# Fitting a helical minibinder to a cellulosomal glycoside hydrolase

How does a small protein cover a surface that is partly greasy and partly polar? Nonpolar side chains gain from leaving water, while polar groups that lose water need new partners. This site poses both problems, with helices rich in methionine, alanine and leucine bordered by loops carrying glycine, asparagine and lysine.

The target is the cellulosomal family-48 processive glycoside hydrolase of Pseudobacteroides cellulosolvens, possibly just one domain of it.

Target sequence: MFVKLKGDLNGDGVINMADVMILAQSFGKAIGNPGVNEKADLNNDGVINSDDAIILAQYFGKTKSAEVVMF

Starting binder, 92 residues: SNEKRKAIEEAKRELERMLEEAKKKGDAEEMVTAVVSAVILFRAARAHGLEGIIRDLARKVLKEGEEMLEKTEDPEIKRRLREAVRELRKIL

The predicted pose of the binder on its target:
């Protein structure tokens, strides 16, 4: 069983302010530009903008534990 | 839920610290981060009916972001800050 947690940009299993700040640091940049965190492109359209902010907001507060409870 | 409210409250405190640091430094890049963070946090809180917790802070971030936007000269940072400010204004 594998779990992907959309919006977990630092890989710590929780979507919180740390992930928000990572996306915010890349805001307004295109993939391939220096300093861009490519994981912040949540809709895979090549730019990091308000569409990604909306998506991250939808997942805020979610954890891997909540996503993995499948038994 | 209590856990979502706790997450929003903690994020609010972190946003407050971020805003004050950006203001103290006069750092437009840090202000972009603060404004976008406010957009994300406000949308997240509103999805759970908790936007009242952060509404005043979000308005303060907007005001401070608009003030720094006027002073920002770097064209790429200014463009990003303008876009962020516009998004925050739109949801408040």
């Amino acid at each position: 069983m594998f779990v992907k947690l959309k919006g977990d940009l630092n890989g710590d299993g929780v979507i919180n302010m740390a992930d928000v700040m990572i996306l915010a640091q890349s805001f307004g940049k295109a993939i391939g530009n220096p300093g861009v965190n490519e994981k912040a492109d949540l809709n895979n359209d090549g730019v990091i903008n308000s569409d990604d902010a909306i998506i991250l907001a939808q997942y805020f507060g979610k954890t891997k534990s909540a996503e993995v409870v499948m038994f | 839920s209590n856990e979502k409210r706790k997450a929003i409250e903690e994020a609010k405190r972190e946003l407050e610290r971020m805003l004050e640091e950006a203001k103290k430094k006069g750092d437009a890049e840090e202000m972009v981060t603060a404004v976008v963070s406010a957009v994300i946090l406000f949308r997240a809180a509103r999805a759970h009916g908790l936007e009242g917790i952060i509404r005043d802070l979000a308005r303060k971030v907007l005001k401070e972001g608009e003030e720094m936007l006027e002073k920002t000269e770097d064209p790429e940072i200014k463009r990003r800050l303008r876009e962020a400010v516009r998004e925050l204004r739109k949801i408040l």

All structures and all effects on binding here are computed rather than measured. Each variant carries binder mutations and is compared with the working design, the best so far. The starting design has no reliably modelled position on the target.

## The binder's helical framework

Q: Thr33Ile with Glu83Gln would impair recognition of the target. True?

A: Not true; predicted recognition stays steady. Helix 2 loses a hydroxyl and helix 4 a negative charge, but the binder's placement remains uncertain, so neither mutation is kept.

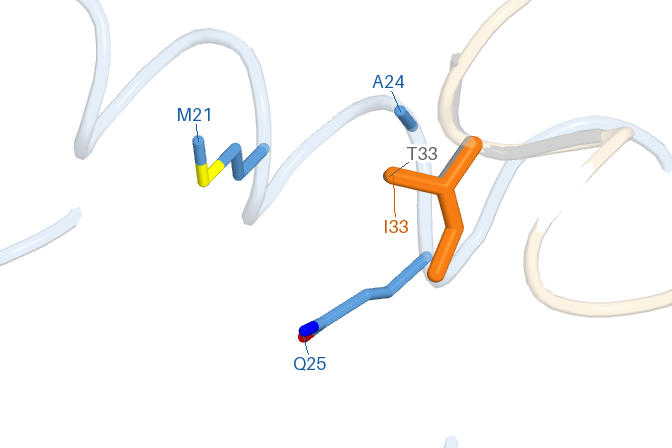
Thr33Ile with target Met21, Ala24 and Gln25; close-ups show the old side chain gray, the new one orange and target residues blue. The close-ups each come from a single predicted structure, whose polar contacts are dashed; the description keeps to bonds found in a majority of the models.

Q: Does the Glu67Lys and Glu83Arg variant bind more tightly or more loosely than the working design?

A: Neither; it is predicted to bind about as well. Reversing these charges on helices 3 and 4 yields no dependable interface, and the starting design stays.

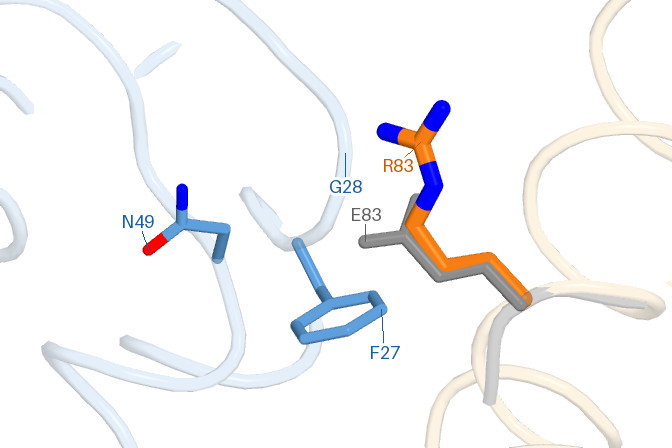
Glu83Arg with target Phe27, Gly28 and Asn49.

Q: Should Leu41Val with Glu83Gln be carried forward?

A: Optional; computed binding seems unaffected. With a shorter side chain on helix 2 and a neutral amide on helix 4, the complex is still undefined. Both are left out.

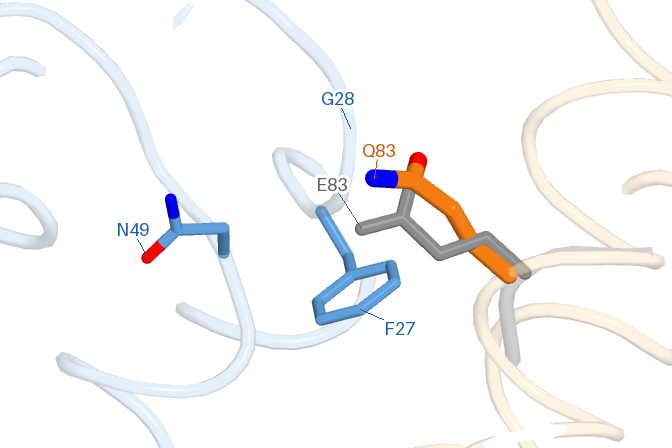
Glu83Gln with target Phe27, Gly28 and Asn49.

Q: Would you estimate that Leu15Glu improves, impairs or maintains binding?

A: It likely maintains predicted binding. An acid replaces a hydrophobic residue on helix 1, with no trustworthy contacts to interpret before or after. Leu15 stays.

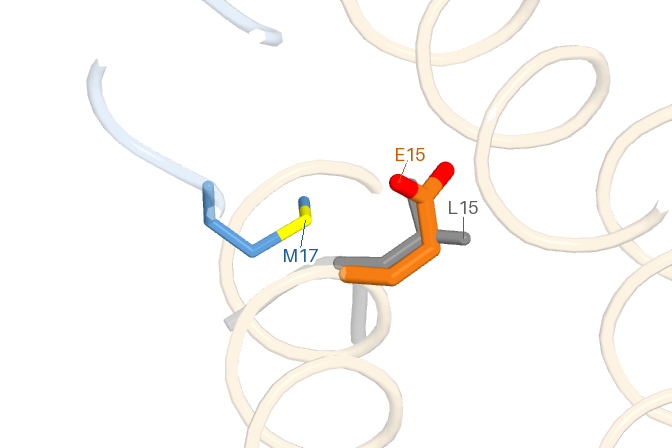
Leu15Glu with target Met17.

Q: Arg43Asp would impair recognition of the target. True?

A: Not true; modelled recognition holds steady. The short, acidic Asp43 on helix 2 rests against target Ala57, where the starting design had no assignable contacts. That brings no advantage, so Arg43 stays.

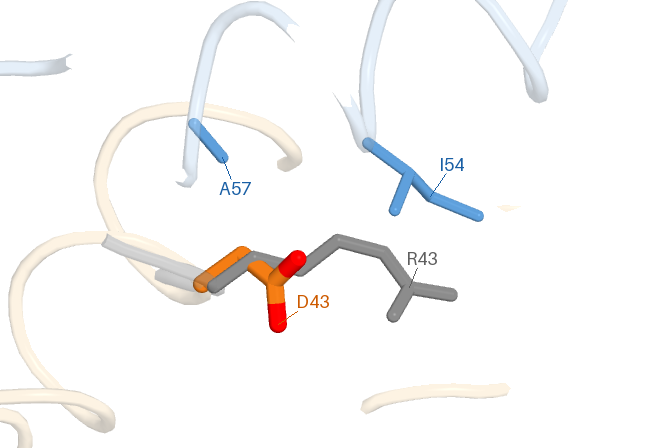
Arg43Asp with target Ile54 and Ala57.

## Around target Met17, Ser50 and Phe60

Q: Does the Ala11Ser and Glu87Asp variant bind more tightly or more loosely?

A: More tightly, by prediction, and it becomes the working design. The previously unplaced binder now has a defined position: Ser11 on helix 1 lies against target Met17, and Asp87 on helix 4 hydrogen-bonds to target Ser50. The shorter acid may hold its carboxylate at a suitable distance from that hydroxyl, but neither mutation can be credited alone.

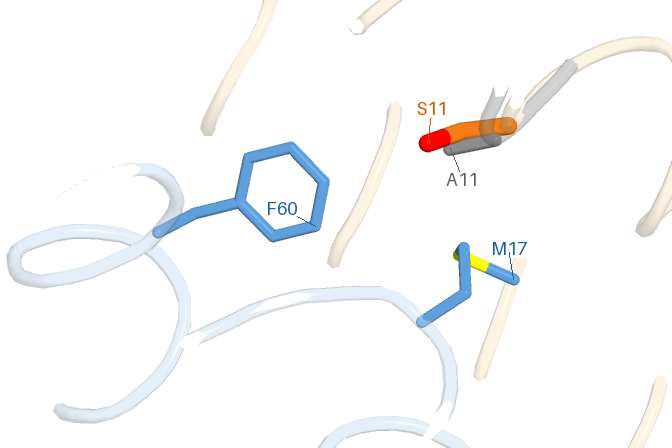
Ala11Ser with target Met17 and Phe60.

Q: Should Glu29Leu with Ala44Gly go into the working design?

A: No; the pair seems to undermine predicted binding. On helix 2, Glu29 forms a salt bridge with target Lys29 and Ala44 meets target Phe60, whereas the variant cannot be placed reliably. Leucine cannot pair with a charge, and glycine removes a methyl group and tends to loosen helices. Either could contribute.

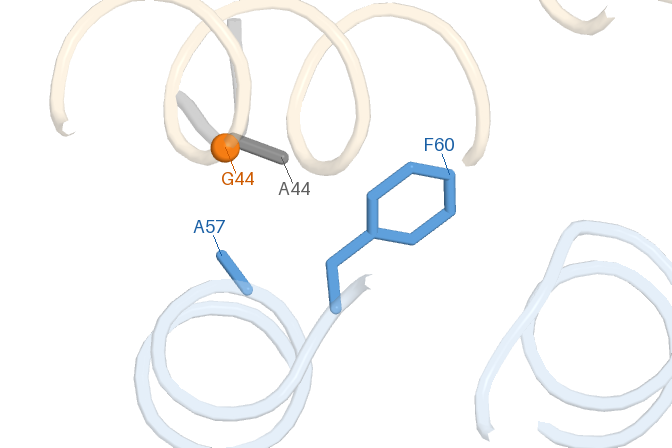
Ala44Gly with target Ala57 and Phe60.

Q: Is Ile8Tyr with Glu14Lys likely to improve, impair or maintain binding?

A: It is predicted to impair binding and is dropped. Beforehand, helix 1 sets Ile8 against target Phe60 and Glu14 against target Met17; afterwards, the arrangement is uncertain. The bulky, hydroxyl-bearing ring, the charge reversal or both may be responsible.

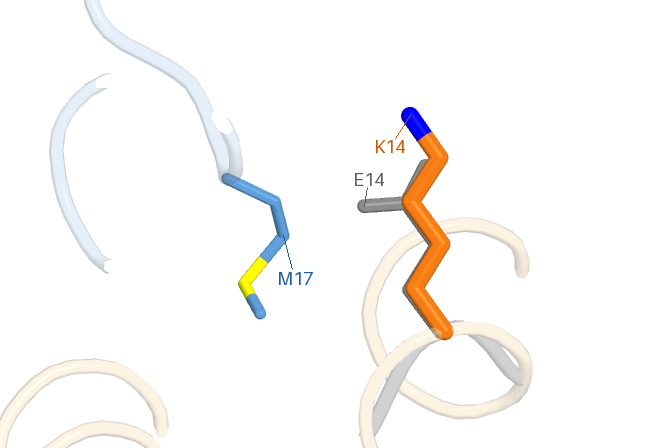
Glu14Lys with target Met17.

Q: Ser37Leu with Asp87Asn would impair recognition of the target. True?

A: True; predicted recognition falls sharply, and the variant, which has no settled placement, is discarded. Ser37 on helix 2 grazes target Met17, Val20 and Ala24, so leucine may crowd a narrow space. Asparagine removes the charge from Asp87, the hydrogen-bond partner of target Ser50. The effects cannot be separated.

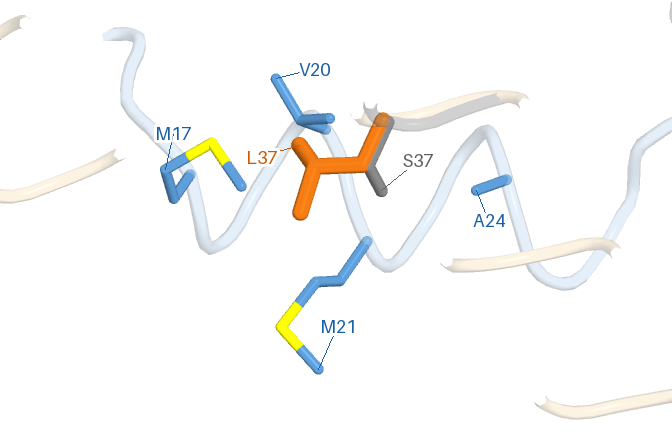
Ser37Leu, overlaid on the earlier design's position, with target Met17, Val20, Met21 and Ala24.

## The start of binder helix 1

Q: Does the Lys4Met variant bind more tightly or more loosely than the working design?

A: Far more tightly in the model, and it is adopted. Lys4 has no lasting target contact, while Met4 brushes target Phe60 and Gly61. An uncharged, greasy chain plausibly suits the aromatic neighborhood better. Yet so light a touch does not explain the size of the gain, especially as binder Glu29 loses its salt bridge to target Lys29 and binder Asp87 its hydrogen bond to target Ser50.

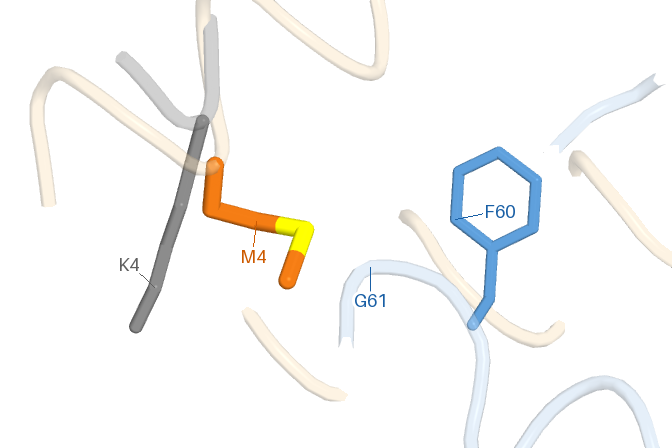
Lys4Met with target Phe60 and Gly61.

Q: Should Glu3Tyr with Ala7Leu be carried forward?

A: Yes; the pair seems to boost predicted binding greatly and joins the working design. Glu3 makes no consistent contact, but Tyr3 lies on target Gly61 and hydrogen-bonds to its backbone. Glycine has no side chain, which lets a flat ring approach closely. Leu7 presses against target Phe60, which Ala7 hardly reaches, and probably buries more of it.

Elsewhere, binder Asp87 regains its bond to target Ser50, and binder Ala84 stops packing against target Phe27. Each mutation's share of the gain is unknown.

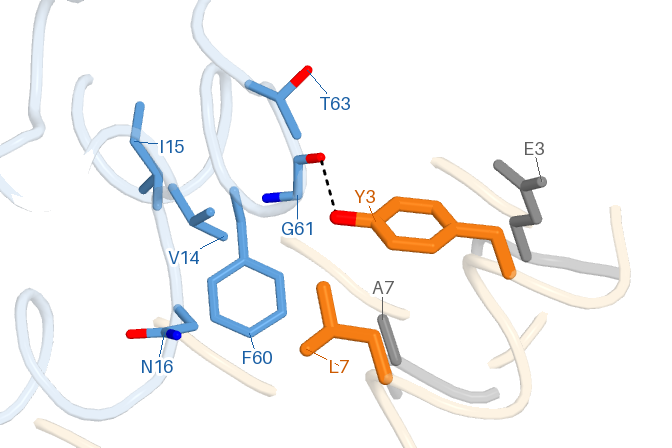
Ala7Leu and Glu3Tyr with target Val14, Ile15, Asn16, Phe60, Gly61 and Thr63.

Q: Would you estimate that Met4Glu with Val32Tyr improves, impairs or maintains binding?

A: It likely impairs it, with a large predicted loss, and is dropped. The light touches of Met4 on target Phe60 and Gly61, and of Val32 on target Ala24, give way to an undefined complex. Glutamate may be unwelcome near the ring, as lysine seems to be, and tyrosine may be too large for its place on helix 2.

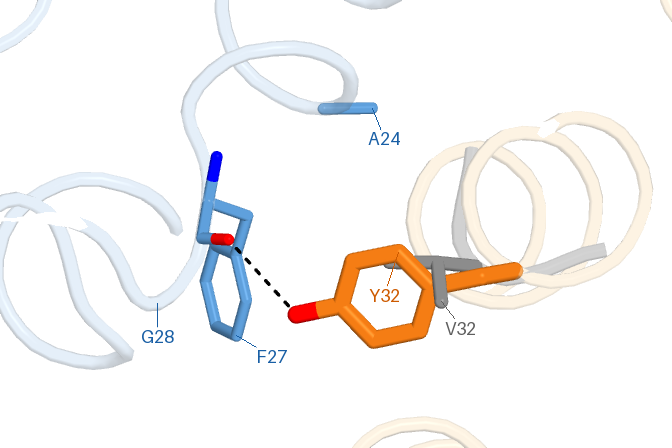
Val32Tyr with target Ala24, Phe27 and Gly28.

## The target's Ala24–Lys29 stretch and Ala57–Phe60 patch

Q: Glu9Arg with Thr33Ile would impair recognition of the target. True?

A: Not true; computed recognition stays steady, and neither is kept. Position 9 on helix 1 has no stable target contact with either charge. Ile33 retains threonine's contact with target Ala24 and also reaches target Gln25. Binder Met18 gains packing against target Met17, while binder Arg80 loses its packing against target Lys29, so the changes may cancel.

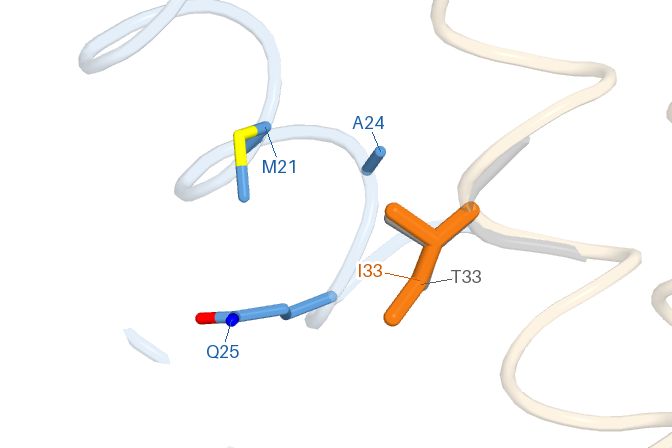
Thr33Ile with target Met21, Ala24 and Gln25.

Q: Does the Arg80Tyr and Glu83Asp variant bind more tightly or more loosely?

A: Far more loosely, by prediction, so it is set aside. Arg80 on helix 4 hydrogen-bonds to the backbone of target Phe27 and lies along target Gly28 and Lys29, despite that lysine's like charge. Tyr80 keeps the packing but loses the bond, and binder Arg79 loses its own bond to the backbone of target Gly28.

Either acid at position 83 only skims target Phe27, while binder Ala84 regains contact with it. Packing apparently cannot replace the backbone bonds, although Glu83Asp may share the blame.

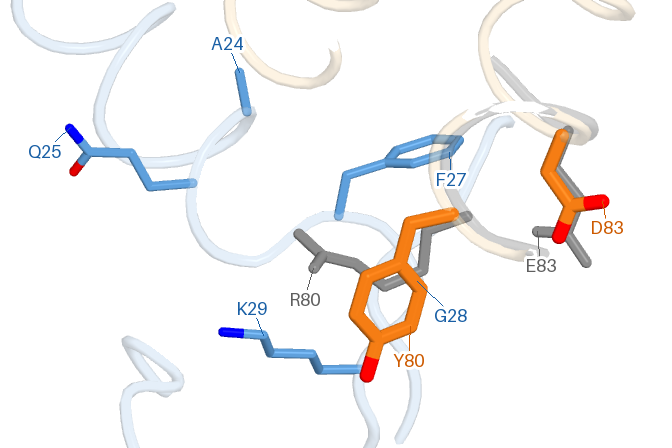
Arg80Tyr and Glu83Asp with target Ala24, Gln25, Phe27, Gly28 and Lys29.

Q: Should Ile8Leu with Arg80Ala go into the working design?

A: No; the pair seems to undermine predicted binding severely. Leu8 meets target Phe60 as isoleucine does, though binder Ser11 loses its contact with target Met17. Ala80 merely grazes target Phe27, giving up arginine's backbone bond and its packing against target Gly28 and Lys29. Losing that long hydrogen-bond donor is the likelier cause, but it is not tested alone.

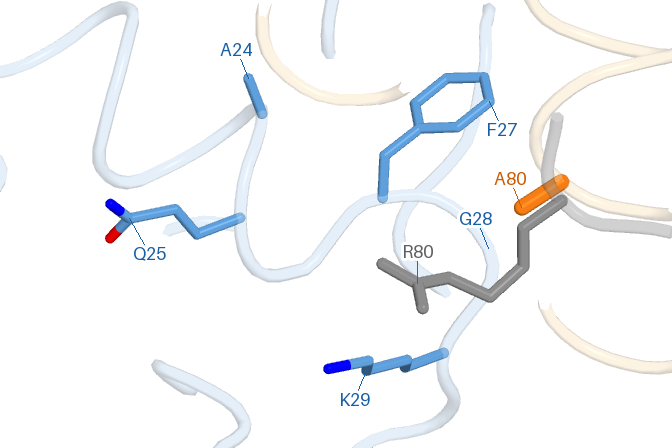
Arg80Ala with target Ala24, Gln25, Phe27, Gly28 and Lys29.

Q: Is Ile8Phe likely to improve, impair or maintain binding?

A: It is expected to maintain binding, and Ile8 stays. Both side chains rest against target Phe60, so a ring is tolerated without benefit. This suggests that the loss with Ile8Tyr and Glu14Lys involves the hydroxyl or the lysine more than ring size, though that variant comes from an earlier design.

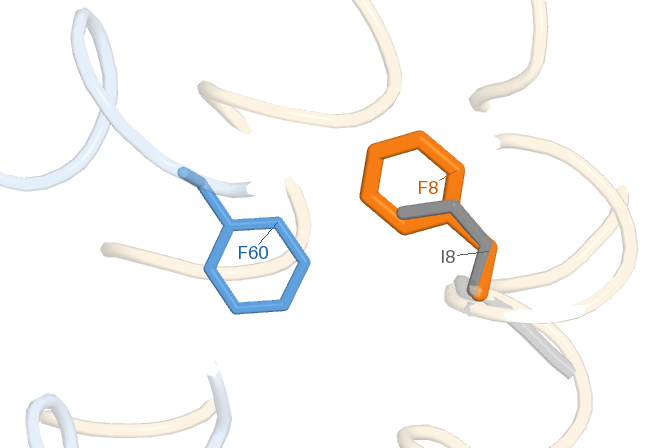
Ile8Phe with target Phe60.

Q: Ala44Gly with Arg79Gln would impair recognition of the target. True?

A: True; predicted recognition is impaired, and the pair is dropped. Ala44 fits against target Ala57 and Phe60, which glycine scarcely reaches. On helix 4, the shorter Gln79 loses arginine's hydrogen bond to the backbone of target Gly28. Both variants containing Ala44Gly fare worse, which suggests that the methyl matters, although each carries another mutation.

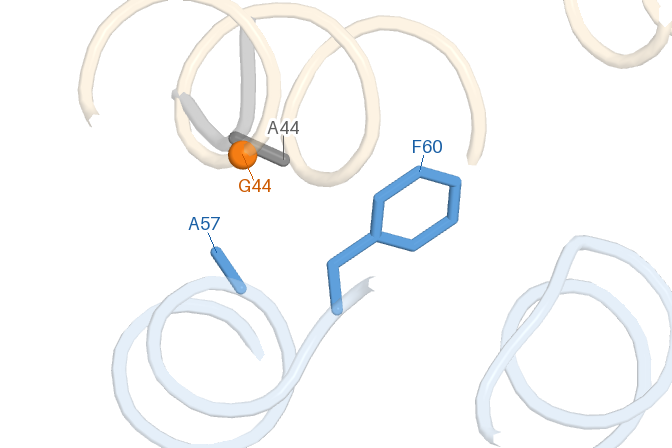
Ala44Gly with target Ala57 and Phe60.

Q: Does Thr33Ile alone make the working design bind more tightly or more loosely?

A: Neither; modelled binding is about the same, and Thr33 stays. Isoleucine again reaches target Gln25 as well as Ala24, and binder Arg80 again loses its packing against target Lys29. That exchange therefore does not need Glu9Arg.

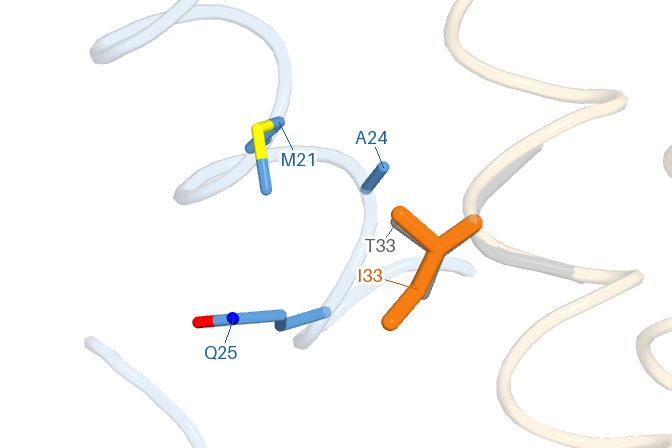
Thr33Ile with target Met21, Ala24 and Gln25.

## The whole interface

The best design overall carries Glu3Tyr, Lys4Met, Ala7Leu, Ala11Ser and Glu87Asp. It is predicted to bind far better than the start, through a confidently modelled interface.

Final sequence: SNYMRKLIEESKRELERMLEEAKKKGDAEEMVTAVVSAVILFRAARAHGLEGIIRDLARKVLKEGEEMLEKTEDPEIKRRLREAVRDLRKIL

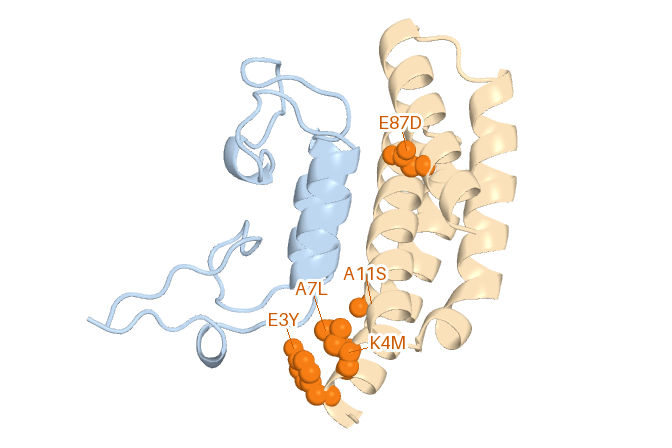
The final complex, with the target pale blue, the binder pale orange and side chains that differ from the start as orange spheres.

The predictions favor a largely nonpolar center on binder helix 2. Ile40 lies against target Val20, Ala53, Leu56 and Ala57. Binder Thr33 and Val36 cover target Ala24, with Val36 also meeting target Phe27, and binder Arg43 rests on target Ile54 and Ala57. Around target Phe60, they favor hydrophobic side chains: binder Leu7, Ile8 or Phe8, Leu41 and Ala44, with Met4 nearby. Further along helix 1, Ser11 and Glu14 meet target Met17, and Met18 meets target Met21.

At the edges, they favor hydrogen bonds: binder Tyr3 to the backbone of target Gly61, binder Arg79 and Arg80 to the backbones of target Gly28 and Phe27, respectively, and binder Asp87 to target Ser50.

The warnings are less certain because most come from paired mutations. On the binder, the predictions favor avoiding charge at position 4, bulk at 32 and 37, glycine at 44, and replacement of the arginines at 79 and 80.